# Swaps in a nanobody against ferredoxin:thioredoxin reductase

The target is ferredoxin:thioredoxin reductase from Spirochaetaceae, possibly a single domain of it: MKQRTVEETQHFIDKAARHYGWVPVGDAQFRQRIAQGLTDNVNRYGYYLCPCRDGEGLRQEDRDIICPCTYAAPDIADYGQCFCGLFLSPEKSREGGDVSQIPERRPLER

The starting binder is a nanobody (VHH): EVQLVESGGGLVQAGGSLRLSCVASGITISGDSMAWYRQPPGNERDWVATINSYQDMYADSVKGRFTVSRDNAKNTLYLQMNSLEPEDTATYYCWDNDNFIWGQGTLVTVSS

A model of the two together, with the target as the first chain:
Amino acid sequence: MKQRTVEETQHFIDKAARHYGWVPVGDAQFRQRIAQGLTDNVNRYGYYLCPCRDGEGLRQEDRDIICPCTYAAPDIADYGQCFCGLFLSPEKSREGGDVSQIPERRPLER
Amino acid sequence: EVQLVESGGGLVQAGGSLRLSCVASGITISGDSMAWYRQPPGNERDWVATINSYQDMYADSVKGRFTVSRDNAKNTLYLQMNSLEPEDTATYYCWDNDNFIWGQGTLVTVSS
């Protein structure tokens, strides 16, 4: 098998969330959409490039936005969610877990 | 083989300073996204600071007091902690986001 499946990506999401003490977003349809984007990216680029950002498609250039991205921890600290809305703080999850747009923390020039 | 080892923790009075070190072996941390987390006694692990190739980022509770940096020649990540408060008492952990590896932690106790 040459291709990752969305089911494998869903397991990755659960494992990553558990590792960091985060909770995946509860909206199943939204979570599935993000998981599909991650799956497409890993099959195209060889790593879980953030599906909500434009990457270069080169691992060294994209290091900071390989999921879970380097900005997730500060965004969860500030907003209760990461930029894509895939990962929530436990507190935000308990409060209903609604995700919204948050400001881009990644610098414009890199 | 592959490990991150923190050091520099200890007992310090409020208002004091400490510098933590995190020495990597078995991997090269140059260019990696690296972070410091802390776990206060009886509590969850909290994010403190992150450094990557573009910027350093800080939790609001430590902004202006803590500075993350690294020395690529020594393969070492640092956390300079100034104006320490009793609320900063925790075990501090080094994290390499690129390699998914935690250090063992170093205890910082800030007395009033």

Numbering runs sequentially along each chain, without an antibody scheme. The site on the target includes a largely aromatic helical patch (Phe12, Ala16, His19, Tyr20), a mixed polar and nonpolar stretch from Glu61 to Asp78, and a basic loop carrying Arg105, Arg106, Pro107 and Arg110.

All structures here, and all gains, losses and ties, are computed rather than measured. Each candidate is built on the running best and compared with it.

## Candidate 1: p.Ser33Thr/p.Phe100Thr

This pair is predicted to bind worse than the start. It adds a methyl group in CDR1 and removes an aromatic ring from CDR3. Neither design has a reliable pose, so contacts cannot explain the drop, and the start remains the running best.

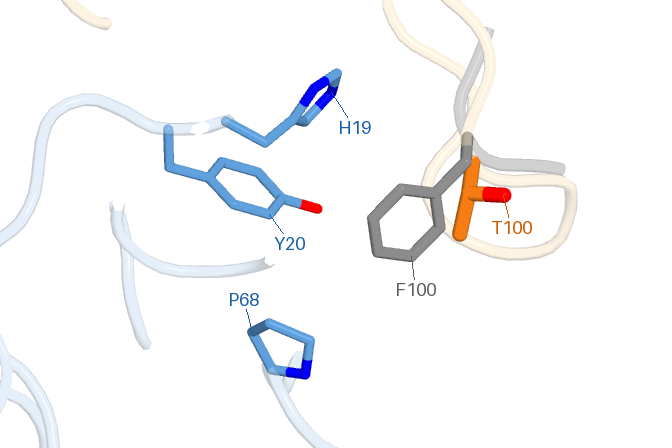
The p.Phe100Thr swap with target His19, Tyr20 and Pro68, showing the old side chain in gray, the new one in orange and target residues in blue. Here and below, any dashes link polar atoms that lie close in one sampled model; only those that persist from model to model count as bonds in the text.

## Candidate 2: p.Asn97Val/p.Phe100Gln

These CDR3 swaps come out behind in the prediction and are dropped. One makes a polar position hydrophobic, while the other replaces a ring with an amide. The binder's placement is still too uncertain to say what either touches.

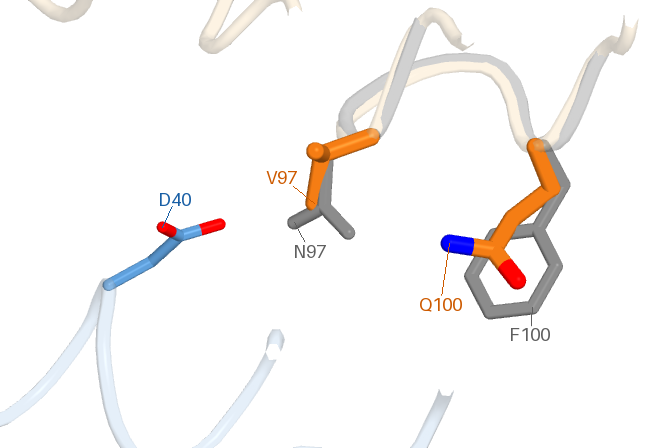
The p.Asn97Val/p.Phe100Gln swaps with target Asp40, with the old binder laid onto the new pose.

## Candidate 3: p.Gln55Arg

This CDR2 swap is predicted to be harmless, but no real help. It adds length and a positive charge, with no dependable pose to show where they go. The starting sequence stays.

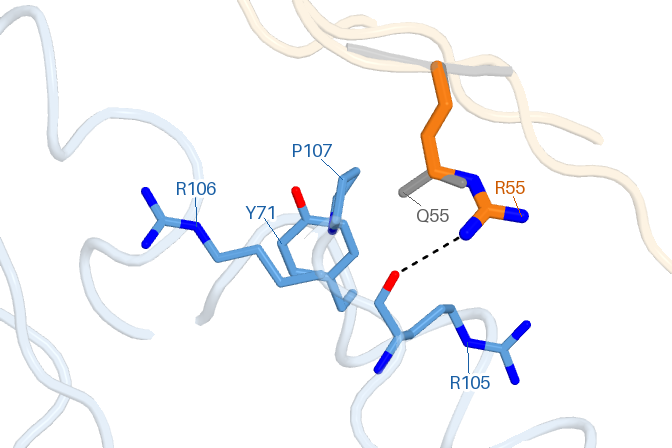
The p.Gln55Arg swap with target Tyr71, Arg105, Arg106 and Pro107.

## Candidate 4: p.Asp98Trp

Tryptophan at binder position 98 is predicted to be harmful and is not kept. A small acid in CDR3 becomes a bulky aromatic, but without a trustworthy pose, the lost charge and the added size are equally open explanations.

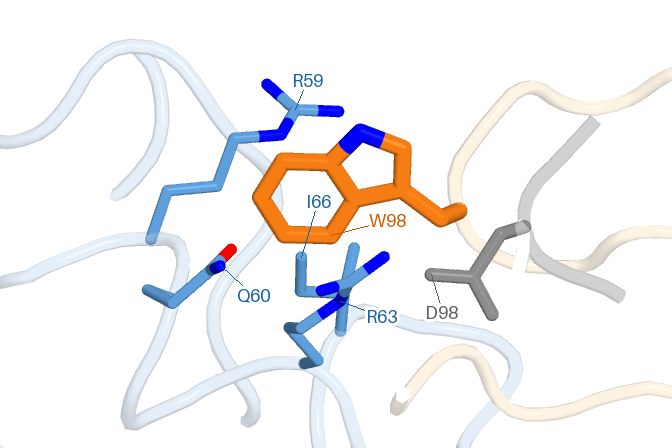
The p.Asp98Trp swap with target Arg59, Gln60, Arg63 and Ile66.

## Candidate 5: p.Asp32Tyr/p.Phe100Trp

This pair is predicted to bind far better and becomes the running best. There is now a pose worth interpreting. Binder Tyr32 in CDR1 rests against target Arg63, and binder Trp100 in CDR3 nestles among target Phe12, Lys15, Ala16, His19 and Pro68.

The broad indole of tryptophan plausibly covers this mostly nonpolar patch better than a smaller side chain, while tyrosine offers a flat face for arginine to lie on. The swaps arrive together, so neither can claim the gain alone.

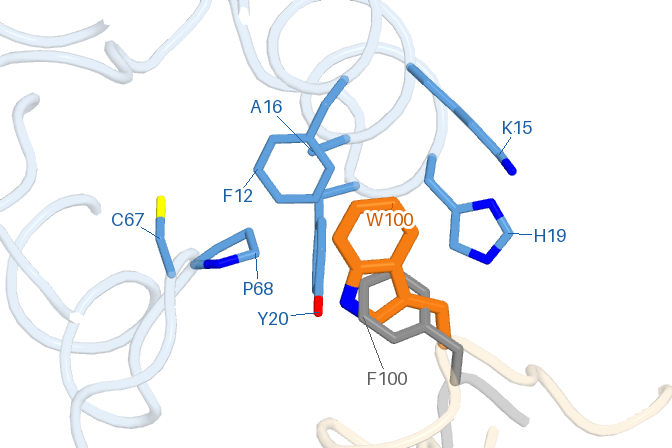
The p.Phe100Trp swap with target Phe12, Lys15, Ala16, His19, Tyr20, Cys67 and Pro68.

## Candidate 6: p.Asn97His

This CDR3 swap is predicted to be helpful and is carried forward. Binder Asn97 forms a hydrogen bond to target Tyr20. His97 keeps it, adds one to the backbone of target Pro68, and leans against target Thr70. Nearby, binder Asn52 gains a hydrogen bond to that threonine, while binder Ser33 trades its own for packing.

The likely advantage is that histidine has two ring nitrogens for hydrogen bonding and also a face for packing, which suits a partly polar surface.

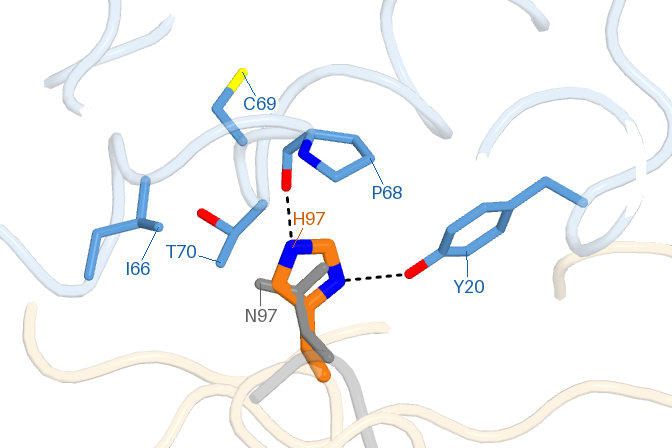
The p.Asn97His swap with target Tyr20, Ile66, Pro68, Cys69 and Thr70.

## Candidate 7: p.Tyr32Asp/p.Tyr54Gln

The candidate lacking these two tyrosines is inferior by the score and is set aside. Binder Asp32 forms a salt bridge with target Arg63 in place of the ring's packing. In CDR2, Gln54 still touches target Pro107 and Arg110 but loses the tyrosine's contact with target Asp64.

Among other shifts, binder Asn52 loses its hydrogen bond to target Thr70. The new salt bridge apparently does not repay the combined losses, perhaps because surface charges are already well served by water.

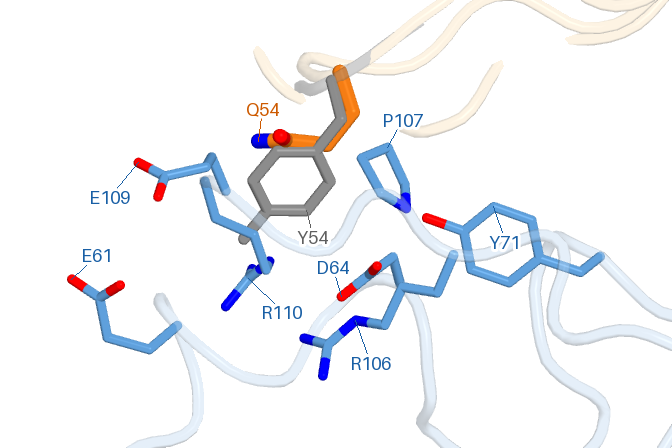
The p.Tyr54Gln swap with target Glu61, Asp64, Tyr71, Arg106, Pro107, Glu109 and Arg110.

## Candidate 8: p.Gly31Tyr/p.Ser33Lys

With these CDR1 swaps the nanobody is far less likely to bind, by the model, so neither is kept. Beforehand, binder Gly31 only grazes target Arg63 and binder Ser33 sits against target Thr70. Afterwards, no reliable pose remains. Crowding is a reasonable guess, since two very small residues become large ones.

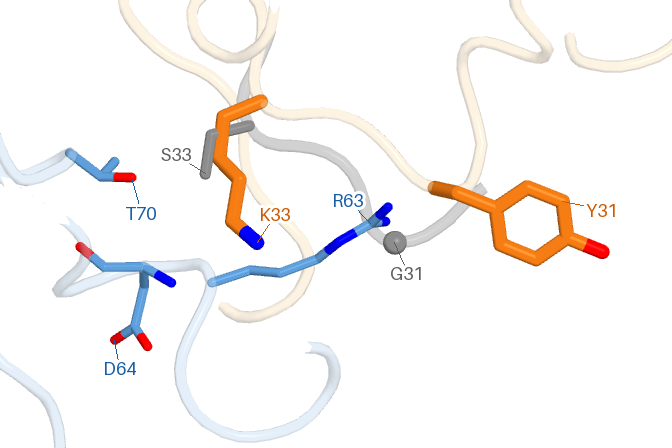
The p.Gly31Tyr/p.Ser33Lys swaps with target Arg63, Asp64 and Thr70.

## Candidate 9: p.Gln55Phe/p.His97Val

This pair comes out far behind in the prediction and is discarded. In the running best, binder Gln55 hydrogen-bonds to the backbone of target Arg105, and binder His97 to target Tyr20 and the Pro68 backbone. Neither new side chain can make such bonds, which may be why the candidate cannot be placed with confidence.

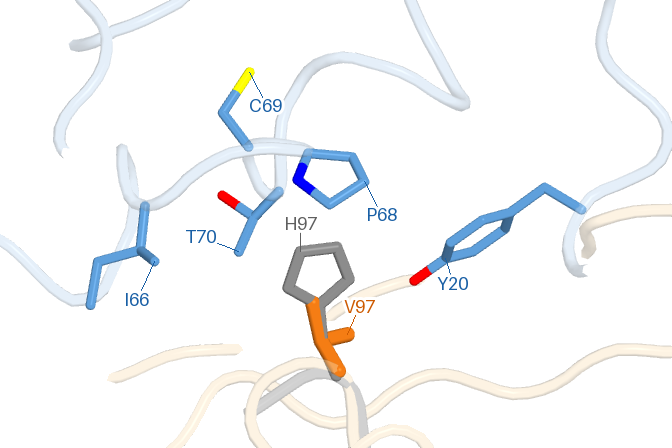
The p.His97Val swap with target Tyr20, Ile66, Pro68, Cys69 and Thr70, with the variant laid onto the earlier design's pose.

## Candidate 10: p.Tyr54Arg/p.Trp100Phe

These swaps together are predicted to be harmful, and the running best stands. Binder Arg54 makes a salt bridge to target Asp64 and hydrogen bonds to the backbone of target Pro107 and Leu108, but brings its positive charge near target Arg106 and Arg110.

Binder Phe100 touches target Tyr20 and Pro68, giving up the tryptophan's contacts with target Phe12, Ala16 and His19. Poorer coverage of the helix is a plausible cost, though repulsion at binder position 54 cannot be excluded.

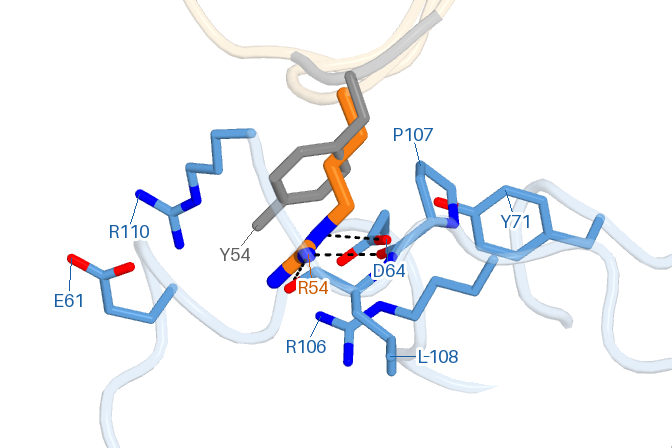
The p.Tyr54Arg swap with target Glu61, Asp64, Tyr71, Arg106, Pro107, Leu108 and Arg110.

## Candidate 11: p.Gly31Glu/p.Gln55Arg

This pair comes out ahead in the prediction and becomes the running best. Where glycine only brushes target Arg63, binder Glu31 forms a hydrogen bond to it through its own backbone. Binder Arg55 keeps the bond to the target Arg105 backbone and adds packing against target Tyr71 and Pro107, as a long chain with a flat tip readily can.

The gain comes despite losing a salt bridge from binder Asp98 to target Arg63 and a hydrogen bond from binder Trp102 to target His19. Arg55 alone is neutral in the starting sequence, so either it needs an established interface or Glu31 contributes.

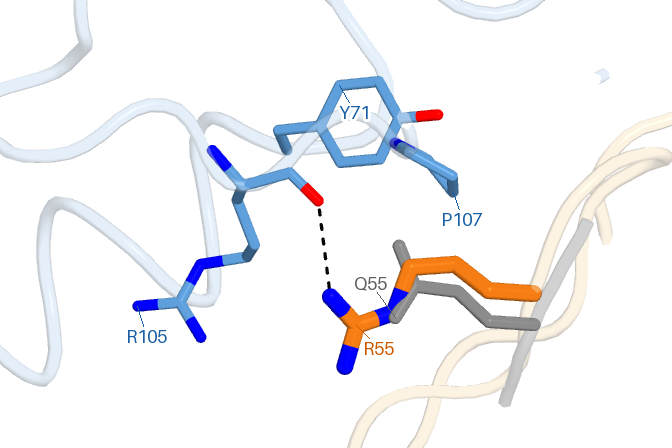
The p.Gln55Arg swap with target Tyr71, Arg105 and Pro107.

## Candidate 12: p.Thr28Ile/p.Asn52Phe

This candidate is predicted to bind far worse and is dropped. Binder position 28 has no lasting target contact in either form. In CDR2, Asn52 touches target Asp64 and hydrogen-bonds to target Thr70 and Tyr71, whereas Phe52 merely rests on the latter two.

Binder Tyr54 also loses its hold on target Glu61 and Asp64, and binder Ser33 on target Thr70. The contacts suggest that the ring disrupts a polar network, although that swap is not tested alone.

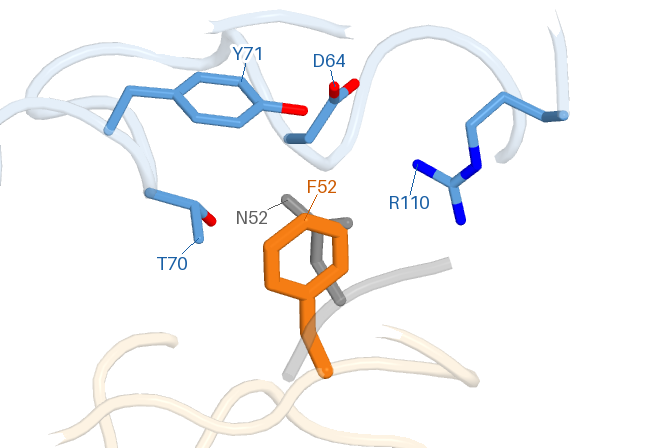
The p.Asn52Phe swap with target Asp64, Thr70, Tyr71 and Arg110.

## Candidate 13: p.Tyr32Asn/p.Asn52Phe

This combination is far inferior by the score and is not kept. Binder Asn32 replaces packing against target Arg63 with a hydrogen bond. Binder Phe52 touches target Asp64 and Thr70 without the asparagine's hydrogen bonds, and binder Tyr54 again lets go of target Glu61 and Asp64. A similar drop with a different partner swap strengthens the suspicion against Phe52.

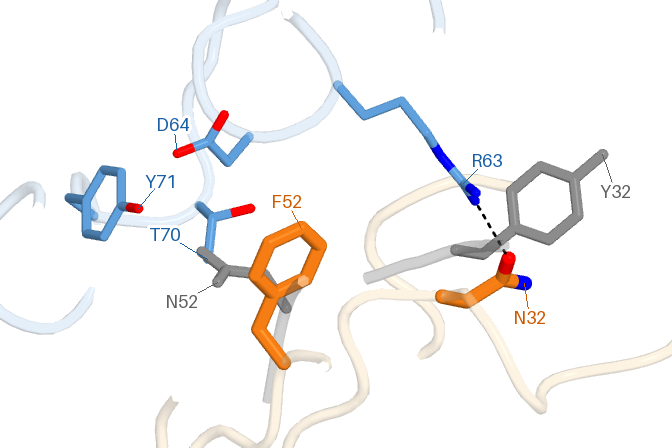
The p.Tyr32Asn/p.Asn52Phe swaps with target Arg63, Asp64, Thr70 and Tyr71.

## Candidate 14: p.Ser33Thr

This single swap is predicted to be very harmful, so serine stays. Either residue sits against target Thr70, and the differences lie elsewhere. Binder Tyr32 leaves target Arg63, and binder Asn52 and Tyr54 lose hydrogen bonds to target Tyr71 and the Glu61 backbone, respectively. Binder Trp47 gains contact with target Ala77.

The extra methyl group may nudge the surrounding loops into a position that suits this set of neighbours poorly.

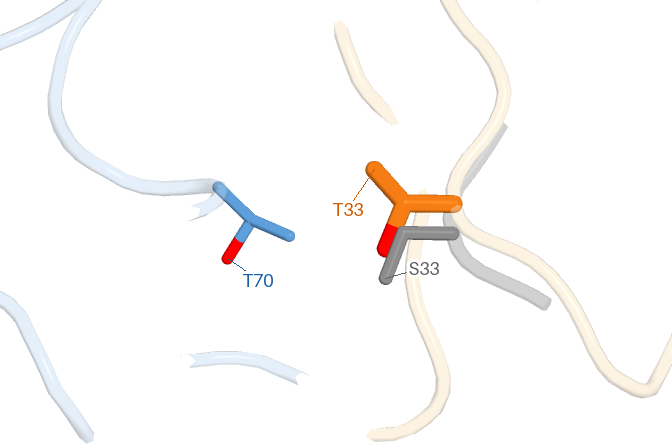
The p.Ser33Thr swap with target Thr70.

## Candidate 15: p.Ser33Thr/p.Asn52Phe

Together these swaps make the nanobody far less likely to bind, by the model, and both are dropped. Binder Thr33 now hydrogen-bonds to target Thr70, but binder Phe52 is left with only packing against that residue. Binder Tyr32 loses target Arg63, and binder Tyr54 loses target Glu61 and Asp64. New framework contacts with target Ala77 and Pro90 apparently do not compensate.

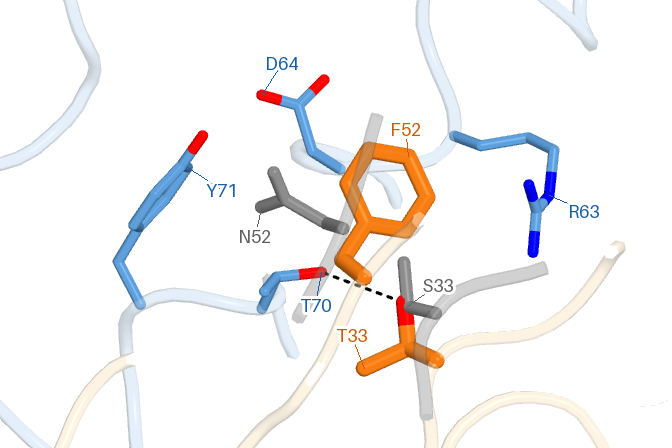
The p.Ser33Thr/p.Asn52Phe swaps with target Arg63, Asp64, Thr70 and Tyr71.

## Candidate 16: p.Ser33Thr/p.Tyr54Arg

This pair comes out about level in the prediction, leaving the running best unchanged. Binder Thr33 still touches target Thr70. Binder Arg54 gives up the tyrosine's hydrogen bond to the target Glu61 backbone, but bonds to the target Pro107 backbone and forms a salt bridge with target Asp64, despite the like charge of nearby target Arg106.

Since Thr33 alone is so costly, Arg54 appears to compensate in this setting, perhaps by anchoring CDR2 differently. Binder Glu31 and Tyr32 both lose contact with target Arg63, so those contacts seem dispensable here.

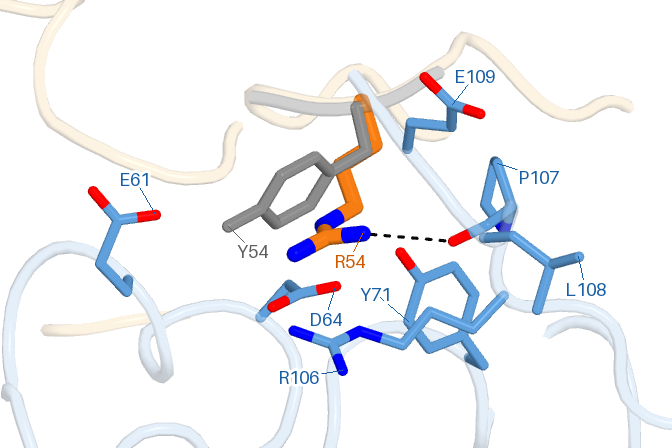
The p.Tyr54Arg swap with target Glu61, Asp64, Tyr71, Arg106, Pro107, Leu108 and Glu109.

## Candidate 17: p.Asn52Lys/p.Tyr54Phe

This CDR2 variant is predicted to bind far worse and is discarded. In the running best, binder Asn52 hydrogen-bonds to target Thr70 and Tyr71, and binder Tyr54 to the target Glu61 backbone. A long, charged lysine and a ring without its hydroxyl probably cannot reproduce that arrangement, but there is no credible pose to check.

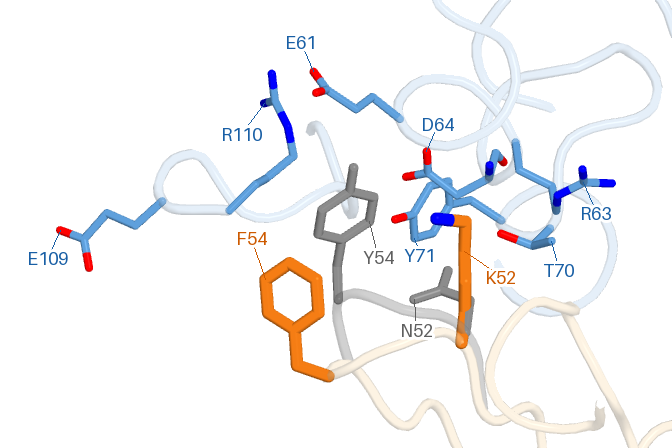
The p.Asn52Lys/p.Tyr54Phe swaps with target Glu61, Arg63, Asp64, Thr70, Tyr71, Glu109 and Arg110, with the variant laid onto the earlier design's pose.

## The overall best

Candidate 11 is the overall best, carrying p.Gly31Glu/p.Asp32Tyr/p.Gln55Arg/p.Asn97His/p.Phe100Trp. It is predicted to bind far better than the start, with moderate confidence in the modelled interface.

Its sequence is: EVQLVESGGGLVQAGGSLRLSCVASGITISEYSMAWYRQPPGNERDWVATINSYRDMYADSVKGRFTVSRDNAKNTLYLQMNSLEPEDTATYYCWDHDNWIWGQGTLVTVSS

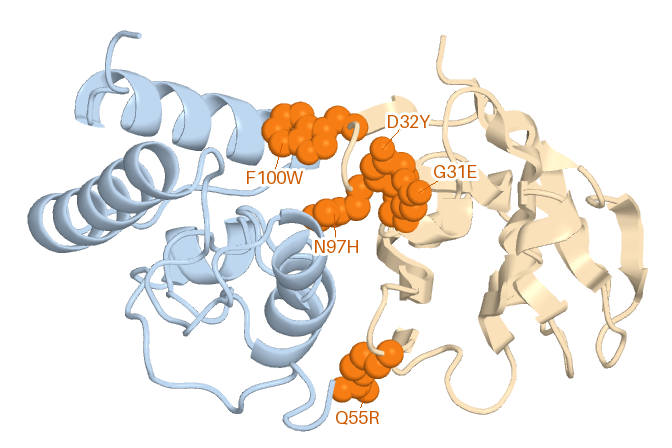
The whole final complex, with the target in pale blue, the binder in pale orange and the side chains that differ from the start as orange spheres.

## What this target wants from a binder

In CDR3, the predictions favor a large aromatic, Trp100, over target Phe12, Ala16, His19, Tyr20 and Pro68. They also favor a hydrogen-bonding ring, His97, linking target Tyr20 to the Pro68 backbone. Of the retained swaps, only the histidine shows a benefit on its own.

In CDR2, they favor compact, polar Asn52 at target Thr70 and Tyr71, and long Arg55 across target Tyr71 and Pro107. Binder position 54 seems to need both reach and hydrogen bonding, supplied by tyrosine or, alongside Thr33, by arginine. In CDR1, they favor Glu31 and aromatic Tyr32 at target Arg63, with small Ser33 at target Thr70. Binder Trp47, Met57 and Trp95 add packing but are never varied.

The predictions argue against phenylalanine or lysine at binder position 52, valine at 97 and smaller side chains at 100, though all of that evidence comes from paired swaps. They also discourage enlarging binder Ser33 by itself, even by one methyl group.